Researcher: The target is the BolA-like protein from Eutreptiella gymnastica: MATTAELIDRMGDENTFKVMFQEKLEAKHVEVANQSGACTGMKLDVLVVSDLFEGKKVIDRQRMVNAVVADQLADGTIHALTIKTKTVEQWEKMQAEKSS

The starting binder is a nanobody: QVQLQESGGGLVQAGGSLRLSCAASGSISSNYTIGWYRQAPGKEREFVAGISSGGSTEYADSVKGRFTISRDNAKNTVYLQMNSLKPEDTAVYYCAVSNYDPDIPLDDDAEITFYWGQGTQVTVSS

A model of the two together, with the target as the first chain:
């Protein structure tokens, strides 16, 4: 039951994080969803699509994403972060399969 | 739901030792990996050490041979023994719990969740 002001704040947070991920990871595509209420820190779900992930293990890609929001993790703004990463090639293959 | 509390930080002279603890509250699967990261002022947070539920350990090259990570699954607690400390080890040290298990292959579609602690300051003076 979020108020209108709370919904606007959540949209702003998602956009702010999208820009951070886009800039720091040179991402072609970013999806950010704030899954939490206004109580105890954020729980964010993110998808980041970037060529920088090419040749990296999944856990190393995940560490790269965590590094972008390290300050928000440190001050408790983000309590939990759920991460999915794809290379641009993986993403484009997935998008091509949807156009059947 | 998962809360992490780091302790054991402080001021120590170069060559000294500290032992960090990370206690997790709440239900944590025995399959969770617990690790330590550190962040010095003006730098990105970097991996230090991790230990899987099966006991597999990983260390950053900069700490290998000096730091030892260990785990007490019954207490949901991980320890980082830091020996031969250097001024460049000065940082805030953060504990993290993750559903990542390095002993189990991850699919490209795997979702990994990290829960982070508040951090404990380690300062190494010359």
């Amino acid at each position: 039951m979020a108020t209108t002001a709370e919904l606007i704040d959540r949209m702003g947070d998602e956009n702010t994080f999208k820009v951070m991920f886009q800039e720091k990871l040179e991402a072609k595509h970013v999806e950010v969803a704030n899954q939490s209420g206004a109580c105890t820190g954020m729980k964010l779900d993110v998808l980041v699509v970037s060529d920088l992930f090419e040749g990296k293990k999944v856990i190393d890609r995940q560490r790269m994403v965590n590094a972008v929001v390290a300050d928000q993790l440190a001050d408790g703004t983000i309590h939990a972060l759920t991460i999915k990463t794809k290379t641009v090639e993986q993403w484009e293959k997935m998008q091509a399969e949807k156009s059947s | 739901q998962v809360q992490l509390q780091e302790s054991g930080g402080g001021l120590v002279q170069a060559g000294g030792s500290l032992r960090l603890s990370c206690a997790a509250s709440g239900s944590i699967s025995s399959n969770y990996t617990i690790g330590w990261y550190r962040q010095a002022p003006g730098k990105e947070r970097e991996f230090v050490a991790g230990i899987s539920s099966g006991g597999s350990t990983e260390y950053a090259d900069s700490v290998k041979g000096r730091f030892t990570i260990s785990r007490d699954n019954a207490k949901n607690t991980v320890y980082l023994q830091m020996n031969s400390l250097k001024p460049e080890d000065t940082a805030v040290y953060y504990c993290a719990v993750s559903n990542y298990d390095p002993d189990i292959p991850l699919d490209d579609d795997a979702e990994i969740t990290f829960y982070w602690g508040q951090g404990t300051q380690v300062t190494v003076s010359s």

Modeller: All structures and effects on binding discussed here come from computed predictions, not from laboratory measurements.

Researcher: The first step is D107E+T113V in the nanobody's CDR3, numbering sequentially along each chain. Neither original residue has a reliable contact, because the starting binder has no settled position on the target. How does this alter recognition?

Modeller: Predicted recognition is about the same. A longer acid and the loss of a hydroxyl leave the placement uncertain. The starting sequence remains the template, the best design so far, on which each step is made.

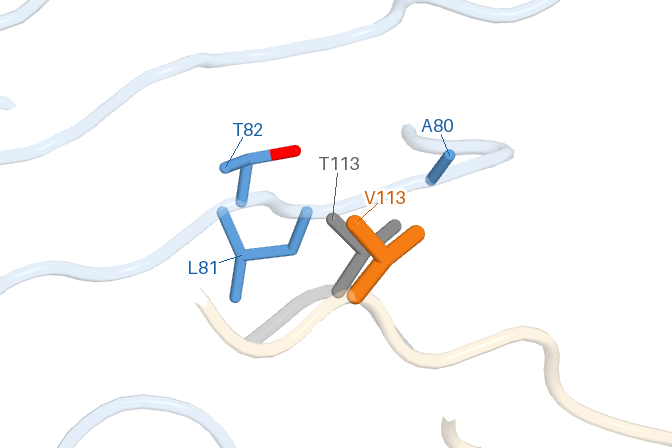
T113V near the target's Ala80, Leu81 and Thr82, with old side chains gray, new ones orange and target residues blue. These views use one predicted model apiece and draw its polar contacts as dashes; the text counts only contacts that most of the models share.

Researcher: Y100W+I112T+T113W changes three CDR3 residues with no known partners. Would you expect it to loosen the hold?

Modeller: Yes, the modelled hold loosens. The binder still has no dependable position, so contacts cannot explain the loss.

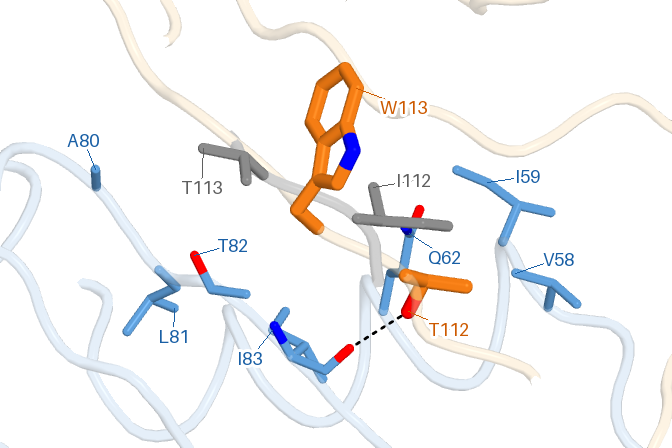
I112T and T113W, with target residues including Ile59, Gln62, Thr82 and Ile83.

Researcher: Y100R+F114K swaps two CDR3 aromatics, also without established contacts, for positive charges. Would that make the binder better?

Modeller: Probably not; the prediction looks worse. Giving up rings removes surface that could be buried, but with the placement unresolved, that is only a guess.

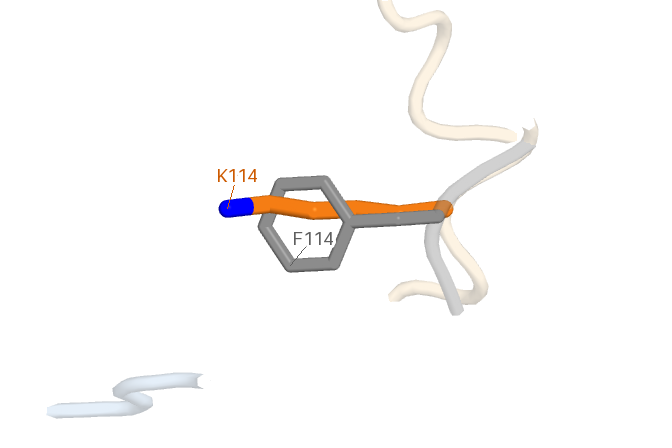
F114K, with the old binder laid onto the new pose and no target residue near enough to draw.

Researcher: E58D+F114P shortens an acid in CDR2 and puts proline in CDR3, again where no contacts can be assigned. Does it enhance binding?

Modeller: No, it reduces predicted binding, and the pose stays uncertain. Proline lacks both the aromatic ring and a backbone NH for hydrogen bonding, and either could matter.

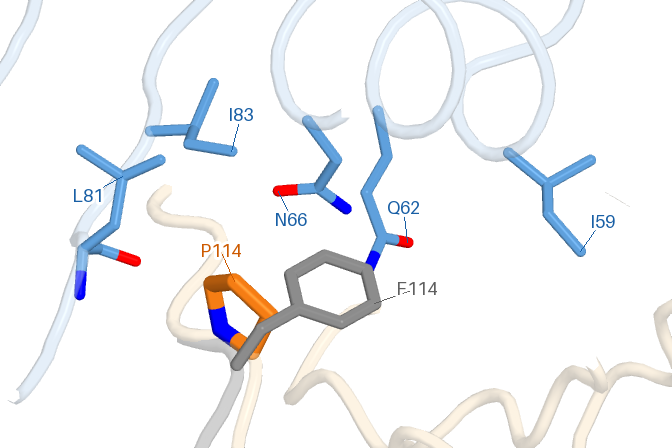
F114P beside the target's Ile59, Gln62, Asn66, Leu81 and Ile83.

Researcher: D107E+A110G+F114W is all in CDR3, at residues with no defined partners. Would you call the result stronger or weaker?

Modeller: Much stronger in the prediction, and it becomes the template. The binder now has a defined position. Its Trp114 nestles against the target's Ile59, Gln62, Asn66 and Ile83, hydrogen-bonds to Gln62, and pairs backbone to backbone with Leu81. Glu107 only grazes the target's Val58, while Gly110 brushes Gln62, Ile83 and Lys84.

Tryptophan plausibly suits this partly greasy, partly polar site between helix and strand, since it offers a broad ring and a hydrogen-bond donor. Glycine may also help the loop bend, so the credit cannot be divided.

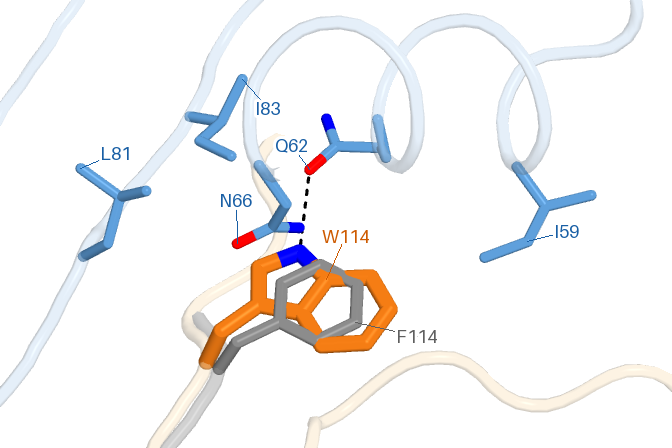
F114W among the target's Ile59, Gln62, Asn66, Leu81 and Ile83.

Researcher: Y100F+T113M removes two hydroxyls. The binder's Tyr100 rests on the target's Ile59, and Thr113 hydrogen-bonds to the target's Thr82. What happens to recognition?

Modeller: It is essentially unchanged in the model, so the template stays. Phe100 keeps the Ile59 contact, and Met113 lies against Thr82 without the hydrogen bond. The ring seems sufficient at 100, and methionine's packing may offset the lost bond.

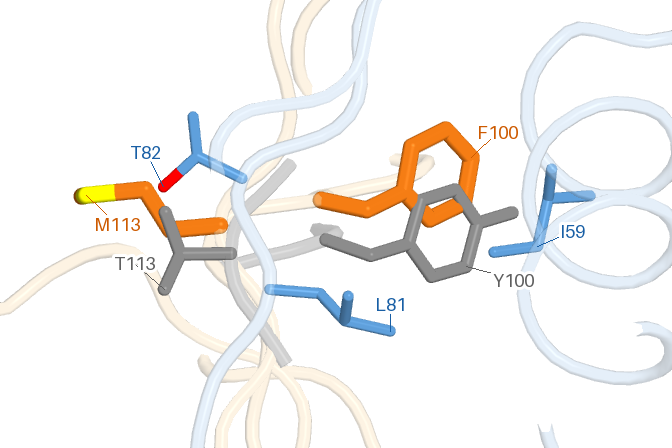
T113M and Y100F with the target's Ile59, Leu81 and Thr82.

Researcher: Next is N31I+D109E+W114N. Asn31 in CDR1 has no lasting contact, Asp109 forms a salt bridge with the target's Lys86, and Trp114 occupies the site between helix and strand. Would the hold loosen?

Modeller: Yes, the predicted hold loosens sharply, and the binder loses its defined position. I suspect W114N most, because asparagine is too small and polar to replace the ring against the target's Ile59 and Ile83. The other mutations may contribute.

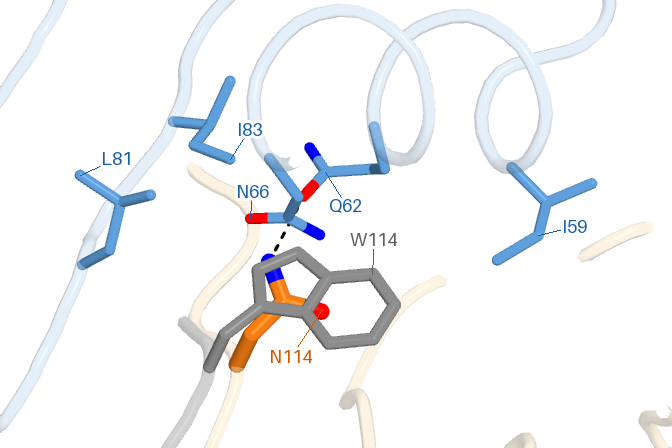
W114N with the target's Ile59, Gln62, Asn66, Leu81 and Ile83.

Researcher: In N99M+E111P, Asn99 has no regular partner, while Glu111 lies against the target's Thr82 and Lys84. Would this make a better binder?

Modeller: Probably, yes; the prediction improves, and this is the new template. Met99 makes no consistent contact, and Pro111 rests on Lys84. The binder's Asp109 gains a backbone pairing with the target's Thr85, although Tyr100 leaves Ile59 and Asp108 loses a hydrogen bond to Gln90. Proline may hold the loop in a shape that fits the strand, but an indirect effect of Met99 is possible too.

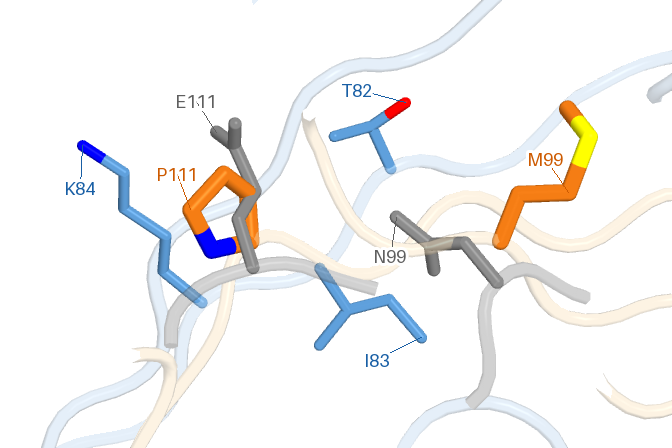
E111P and N99M, with the target's Thr82, Ile83 and Lys84.

Researcher: I34T+T113V changes Ile34 in CDR1, which has no stable target contact, and Thr113, which hydrogen-bonds to the target's Thr82. Is binding enhanced?

Modeller: No, modelled binding falls. Val113 touches Thr82 but cannot hydrogen-bond through its side chain, and the binder's Tyr115 loses contact with the target's His79. Valine may be too short to compensate as methionine perhaps did. Alternatively, Thr34 could disturb the nanobody's own packing.

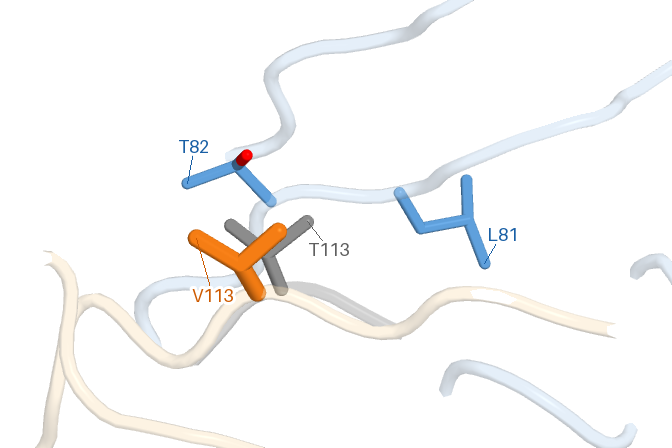
T113V next to the target's Leu81 and Thr82.

Researcher: Consider D109K+P111R. Asp109 has the salt bridge to the target's Lys86 and the backbone pairing with Thr85, and Pro111 sits against Lys84. Stronger or weaker?

Modeller: Weaker, by prediction. Arg111 contacts Thr82 and Lys84 and forms a salt bridge with the target's Asp45, while the binder's Asp108 forms one with Lys84. But Lys109 keeps neither of aspartate's interactions, and Tyr115 slips off His79. The new bridges apparently cannot make up for a positive charge near Lys86 and the loss of proline's rigidity.

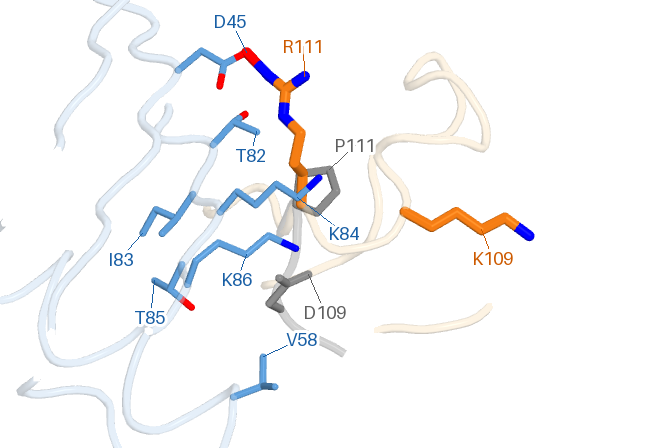
P111R and D109K, with target residues including Asp45, Lys84, Thr85 and Lys86.

Researcher: Y100W+P111E enlarges Tyr100, currently without a steady partner, and returns Pro111, which touches the target's Lys84, to glutamate. How does recognition change?

Modeller: It worsens in the model. Trp100 reaches the target's Ile59 and Glu111 lies on Thr82, but Asp109 loses its backbone pairing with Thr85. Met99 is still present, which supports the idea that proline helped establish that pairing, though Trp100 complicates the comparison.

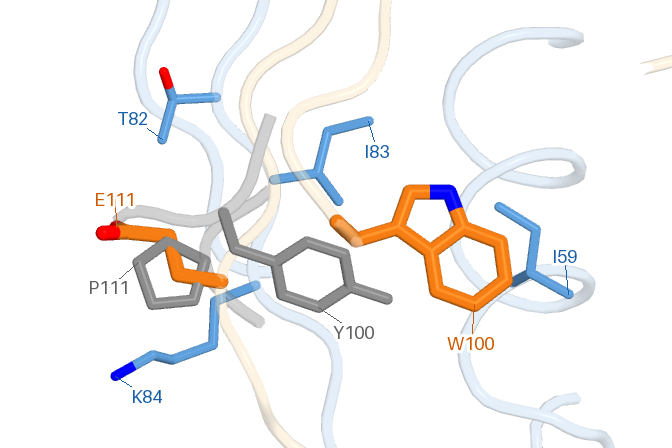
P111E and Y100W with the target's Ile59, Thr82, Ile83 and Lys84.

Researcher: In E107I+Y115S, Glu107 has no persistent contact, and Tyr115 lies over the target's His79 and Ala80. Do you expect a looser hold?

Modeller: Yes, it is predicted to loosen. Ile107 finds no partner, and Ser115 only skims His79 and Ala80. Serine probably leaves bare a surface that the ring covered, and isoleucine adds greasy surface with no evident return.

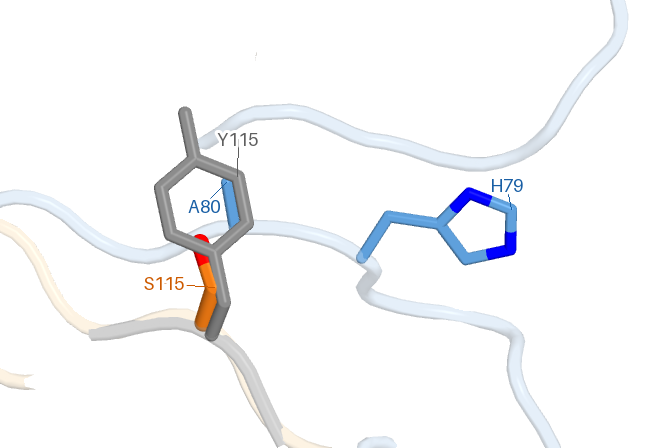
Y115S beside the target's His79 and Ala80.

Researcher: E107Y+D108E changes the same unpartnered Glu107, along with Asp108, which just brushes the target's Val58. Would the binder be better?

Modeller: Probably not; it looks worse in the prediction. Tyr107 makes no lasting contact, Glu108 merely grazes the target's Lys86, and Asp109 loses its pairing with Thr85. The loop may shift along the strand without gaining anything in exchange.

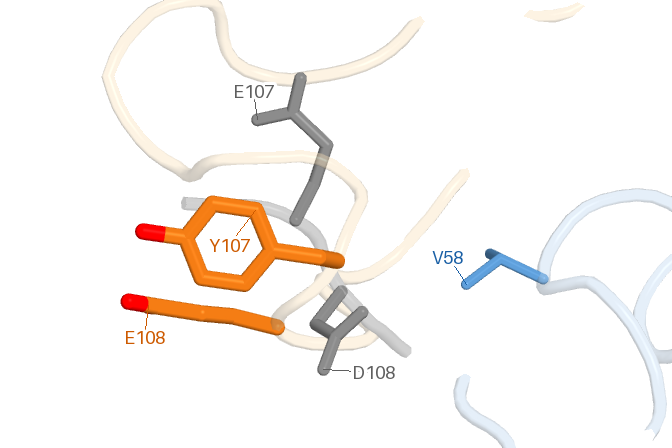
D108E and E107Y, with the target's Val58.

Researcher: D109K+P111Y replaces Asp109, bonded to the target's Thr85 and Lys86, and Pro111, resting on Lys84. Does this variant enhance binding?

Modeller: No, predicted binding drops steeply. Tyr111 spreads across the target's Thr82, Ile83 and Lys84, and Asp108 takes over the salt bridge to Lys86. However, Lys109 only glances off Lys84, the Thr85 pairing is gone, and Tyr115 leaves His79. Charge reversal and loss of proline again come together, and broader side-chain contact does not seem to compensate.

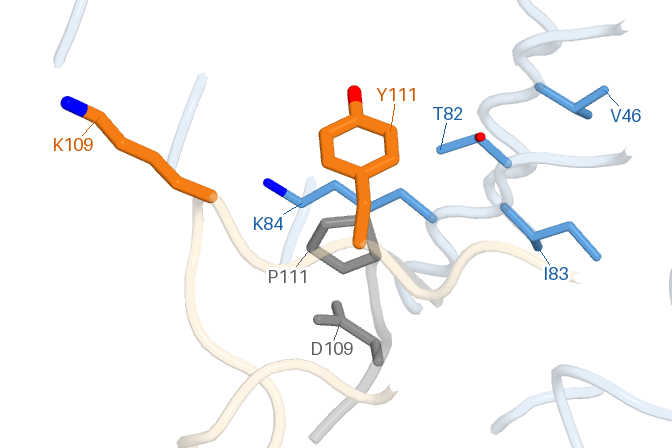
D109K and P111Y with the target's Val46, Thr82, Ile83 and Lys84, the old binder laid onto the new pose.

Researcher: With D108Y+T113H, we replace Asp108, in light contact with the target's Val58, and Thr113, hydrogen-bonded to Thr82. Is the result stronger or weaker?

Modeller: Stronger, as modelled, and it becomes the template. Tyr108 settles on Val58, and its backbone hydrogen-bonds to the target's Arg61. His113 both hydrogen-bonds to Thr82 and lies against it. The binder's Tyr100 regains Ile59, Ile104 reaches Val58, and the Glu107 backbone bonds to Gln90. The Asp109 pairing with Thr85 and the Tyr115 contact with His79 are lost, so neither is indispensable.

The likely gain is better nonpolar cover for the target's Val58 and Ile59, together with a residue at 113 that combines bulk and polarity. Neither mutation is tested alone.

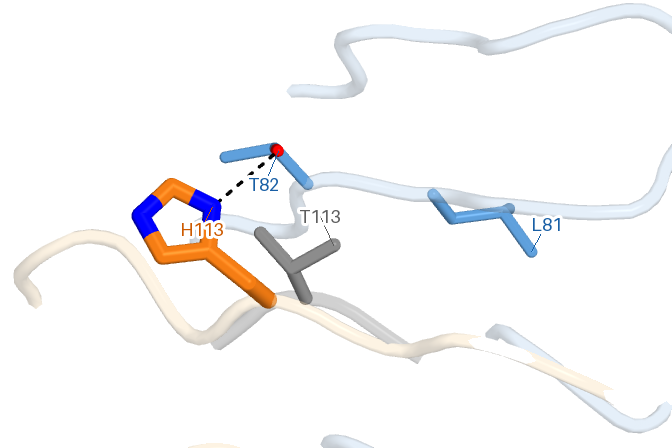
T113H beside the target's Leu81 and Thr82.

Researcher: Y108R+Y115S removes Tyr108, which contacts the target's Val58 and Arg61, and Tyr115, which rests on Ala80. How is recognition affected?

Modeller: Predicted recognition worsens. The Arg108 backbone bonds to the target's Lys86, and Ser115 scarcely reaches His79 and Ala80. Asp109 switches its salt bridge from Lys86 to Arg61, the binder's Glu58 pairs with the target's Lys57, and framework Arg45 rests on Ala70. Meanwhile, Tyr100 and Ile104 come away from Ile59 and Val58. The added polar contacts seem a poor trade for the lost nonpolar packing.

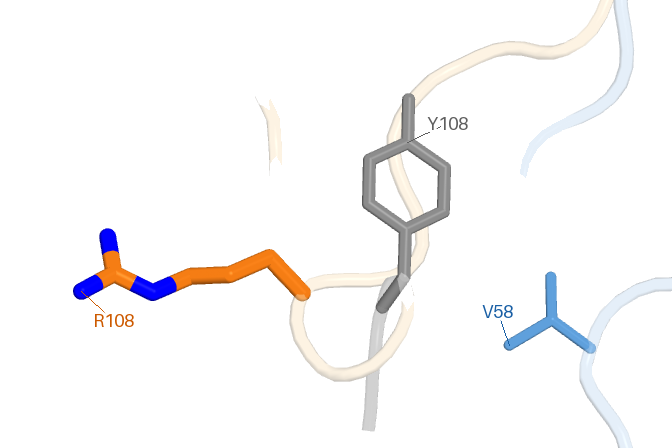
Y108R near the target's Val58.

Researcher: P111Y+H113M changes Pro111, against the target's Lys84, and His113, which touches and hydrogen-bonds to Thr82. Would that loosen the hold?

Modeller: Yes, greatly, according to the prediction. Tyr111 covers Thr82, Ile83 and Lys84, and Met113 touches Thr82 without a hydrogen bond. Ile104 leaves Val58, Tyr108 loses its bond to Arg61, and Asp109 no longer lies snugly against Lys86. Methionine was tolerated earlier, whereas both variants with Tyr111 fare very poorly, so I suspect a distorted loop, perhaps compounded by the missing histidine.

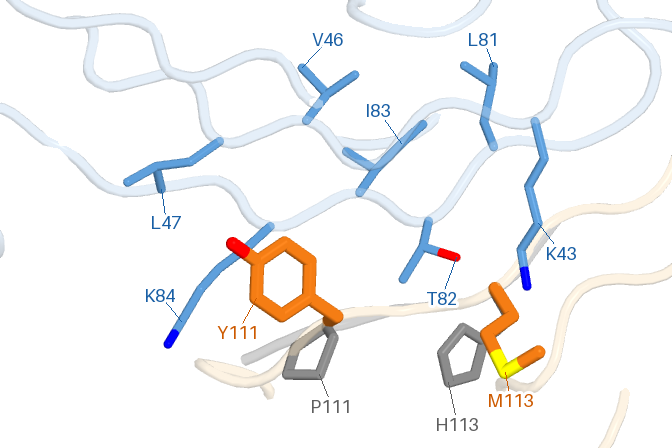
P111Y and H113M, with target residues including Lys43, Thr82, Ile83 and Lys84.

Researcher: E58I+H113K replaces the binder's Glu58, salt-bridged to the target's Arg63, and His113, bonded to Thr82. Would it make the binder better?

Modeller: Probably not; the prediction is far worse. Ile58 has no steady partner, and Lys113 only brushes Leu81 and Thr82. Isoleucine cannot pair with arginine's charge, and flexible lysine probably fits the strand less well than histidine's ring. Either loss could dominate.

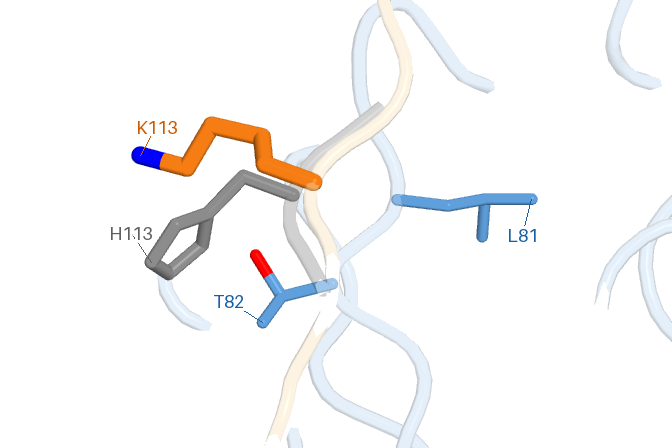
H113K next to the target's Leu81 and Thr82.

Researcher: Which design is best overall, and what does this target want from a binder?

Modeller: The best is the template formed by D108Y+T113H, which also carries N99M, D107E, A110G, E111P and F114W. It is predicted to bind far better than the start, with a confidently modelled interface.

Its sequence is: QVQLQESGGGLVQAGGSLRLSCAASGSISSNYTIGWYRQAPGKEREFVAGISSGGSTEYADSVKGRFTISRDNAKNTVYLQMNSLKPEDTAVYYCAVSMYDPDIPLEYDGPIHWYWGQGTQVTVSS

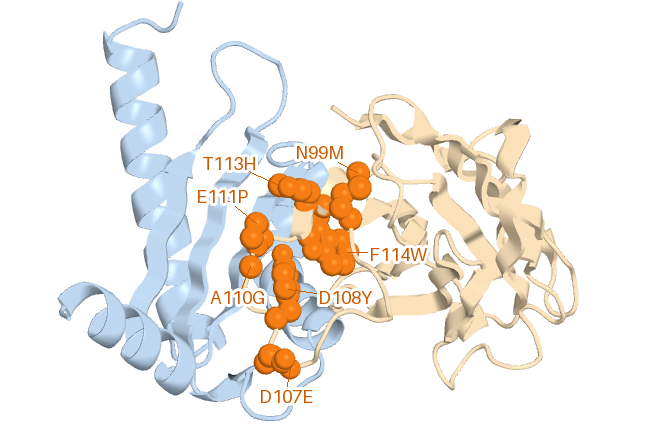
The whole final complex, with the target pale blue, the binder pale orange and side chains that differ from the start as orange spheres.

Modeller: The predictions favor a CDR3 that runs along the edge of the target's strand while covering the neighboring helix. Its Ile112, Trp114 and the adjoining framework Trp116 pair backbone to backbone with the target's Ile83, Leu81 and His79. At the center, tryptophan at 114 supplies a large ring against Ile59 and Ile83 and a hydrogen bond to Gln62.

Around it, they favor proline at 111, apparently for loop shape, and a residue such as histidine at 113 that can both touch and hydrogen-bond to Thr82. Aromatic or nonpolar side chains at 100, 104 and 108 cover the target's Val58 and Ile59, and a ring at 115 covers Ala80. Acids at binder positions 109 and 58 meet the target's Lys86 and Arg63. The framework contributes too, with Tyr37 and Phe47 on Arg63, Arg45 and Trp116 on Leu73, and Tyr94 on Ala74.

The predictions argue against small polar replacements for the rings at 114 and 115, positive charges at 108, 109 or 113, removing the acid at 58, and giving up Pro111, especially for tyrosine. Every step combines mutations, so these preferences are inferences from sets of changes.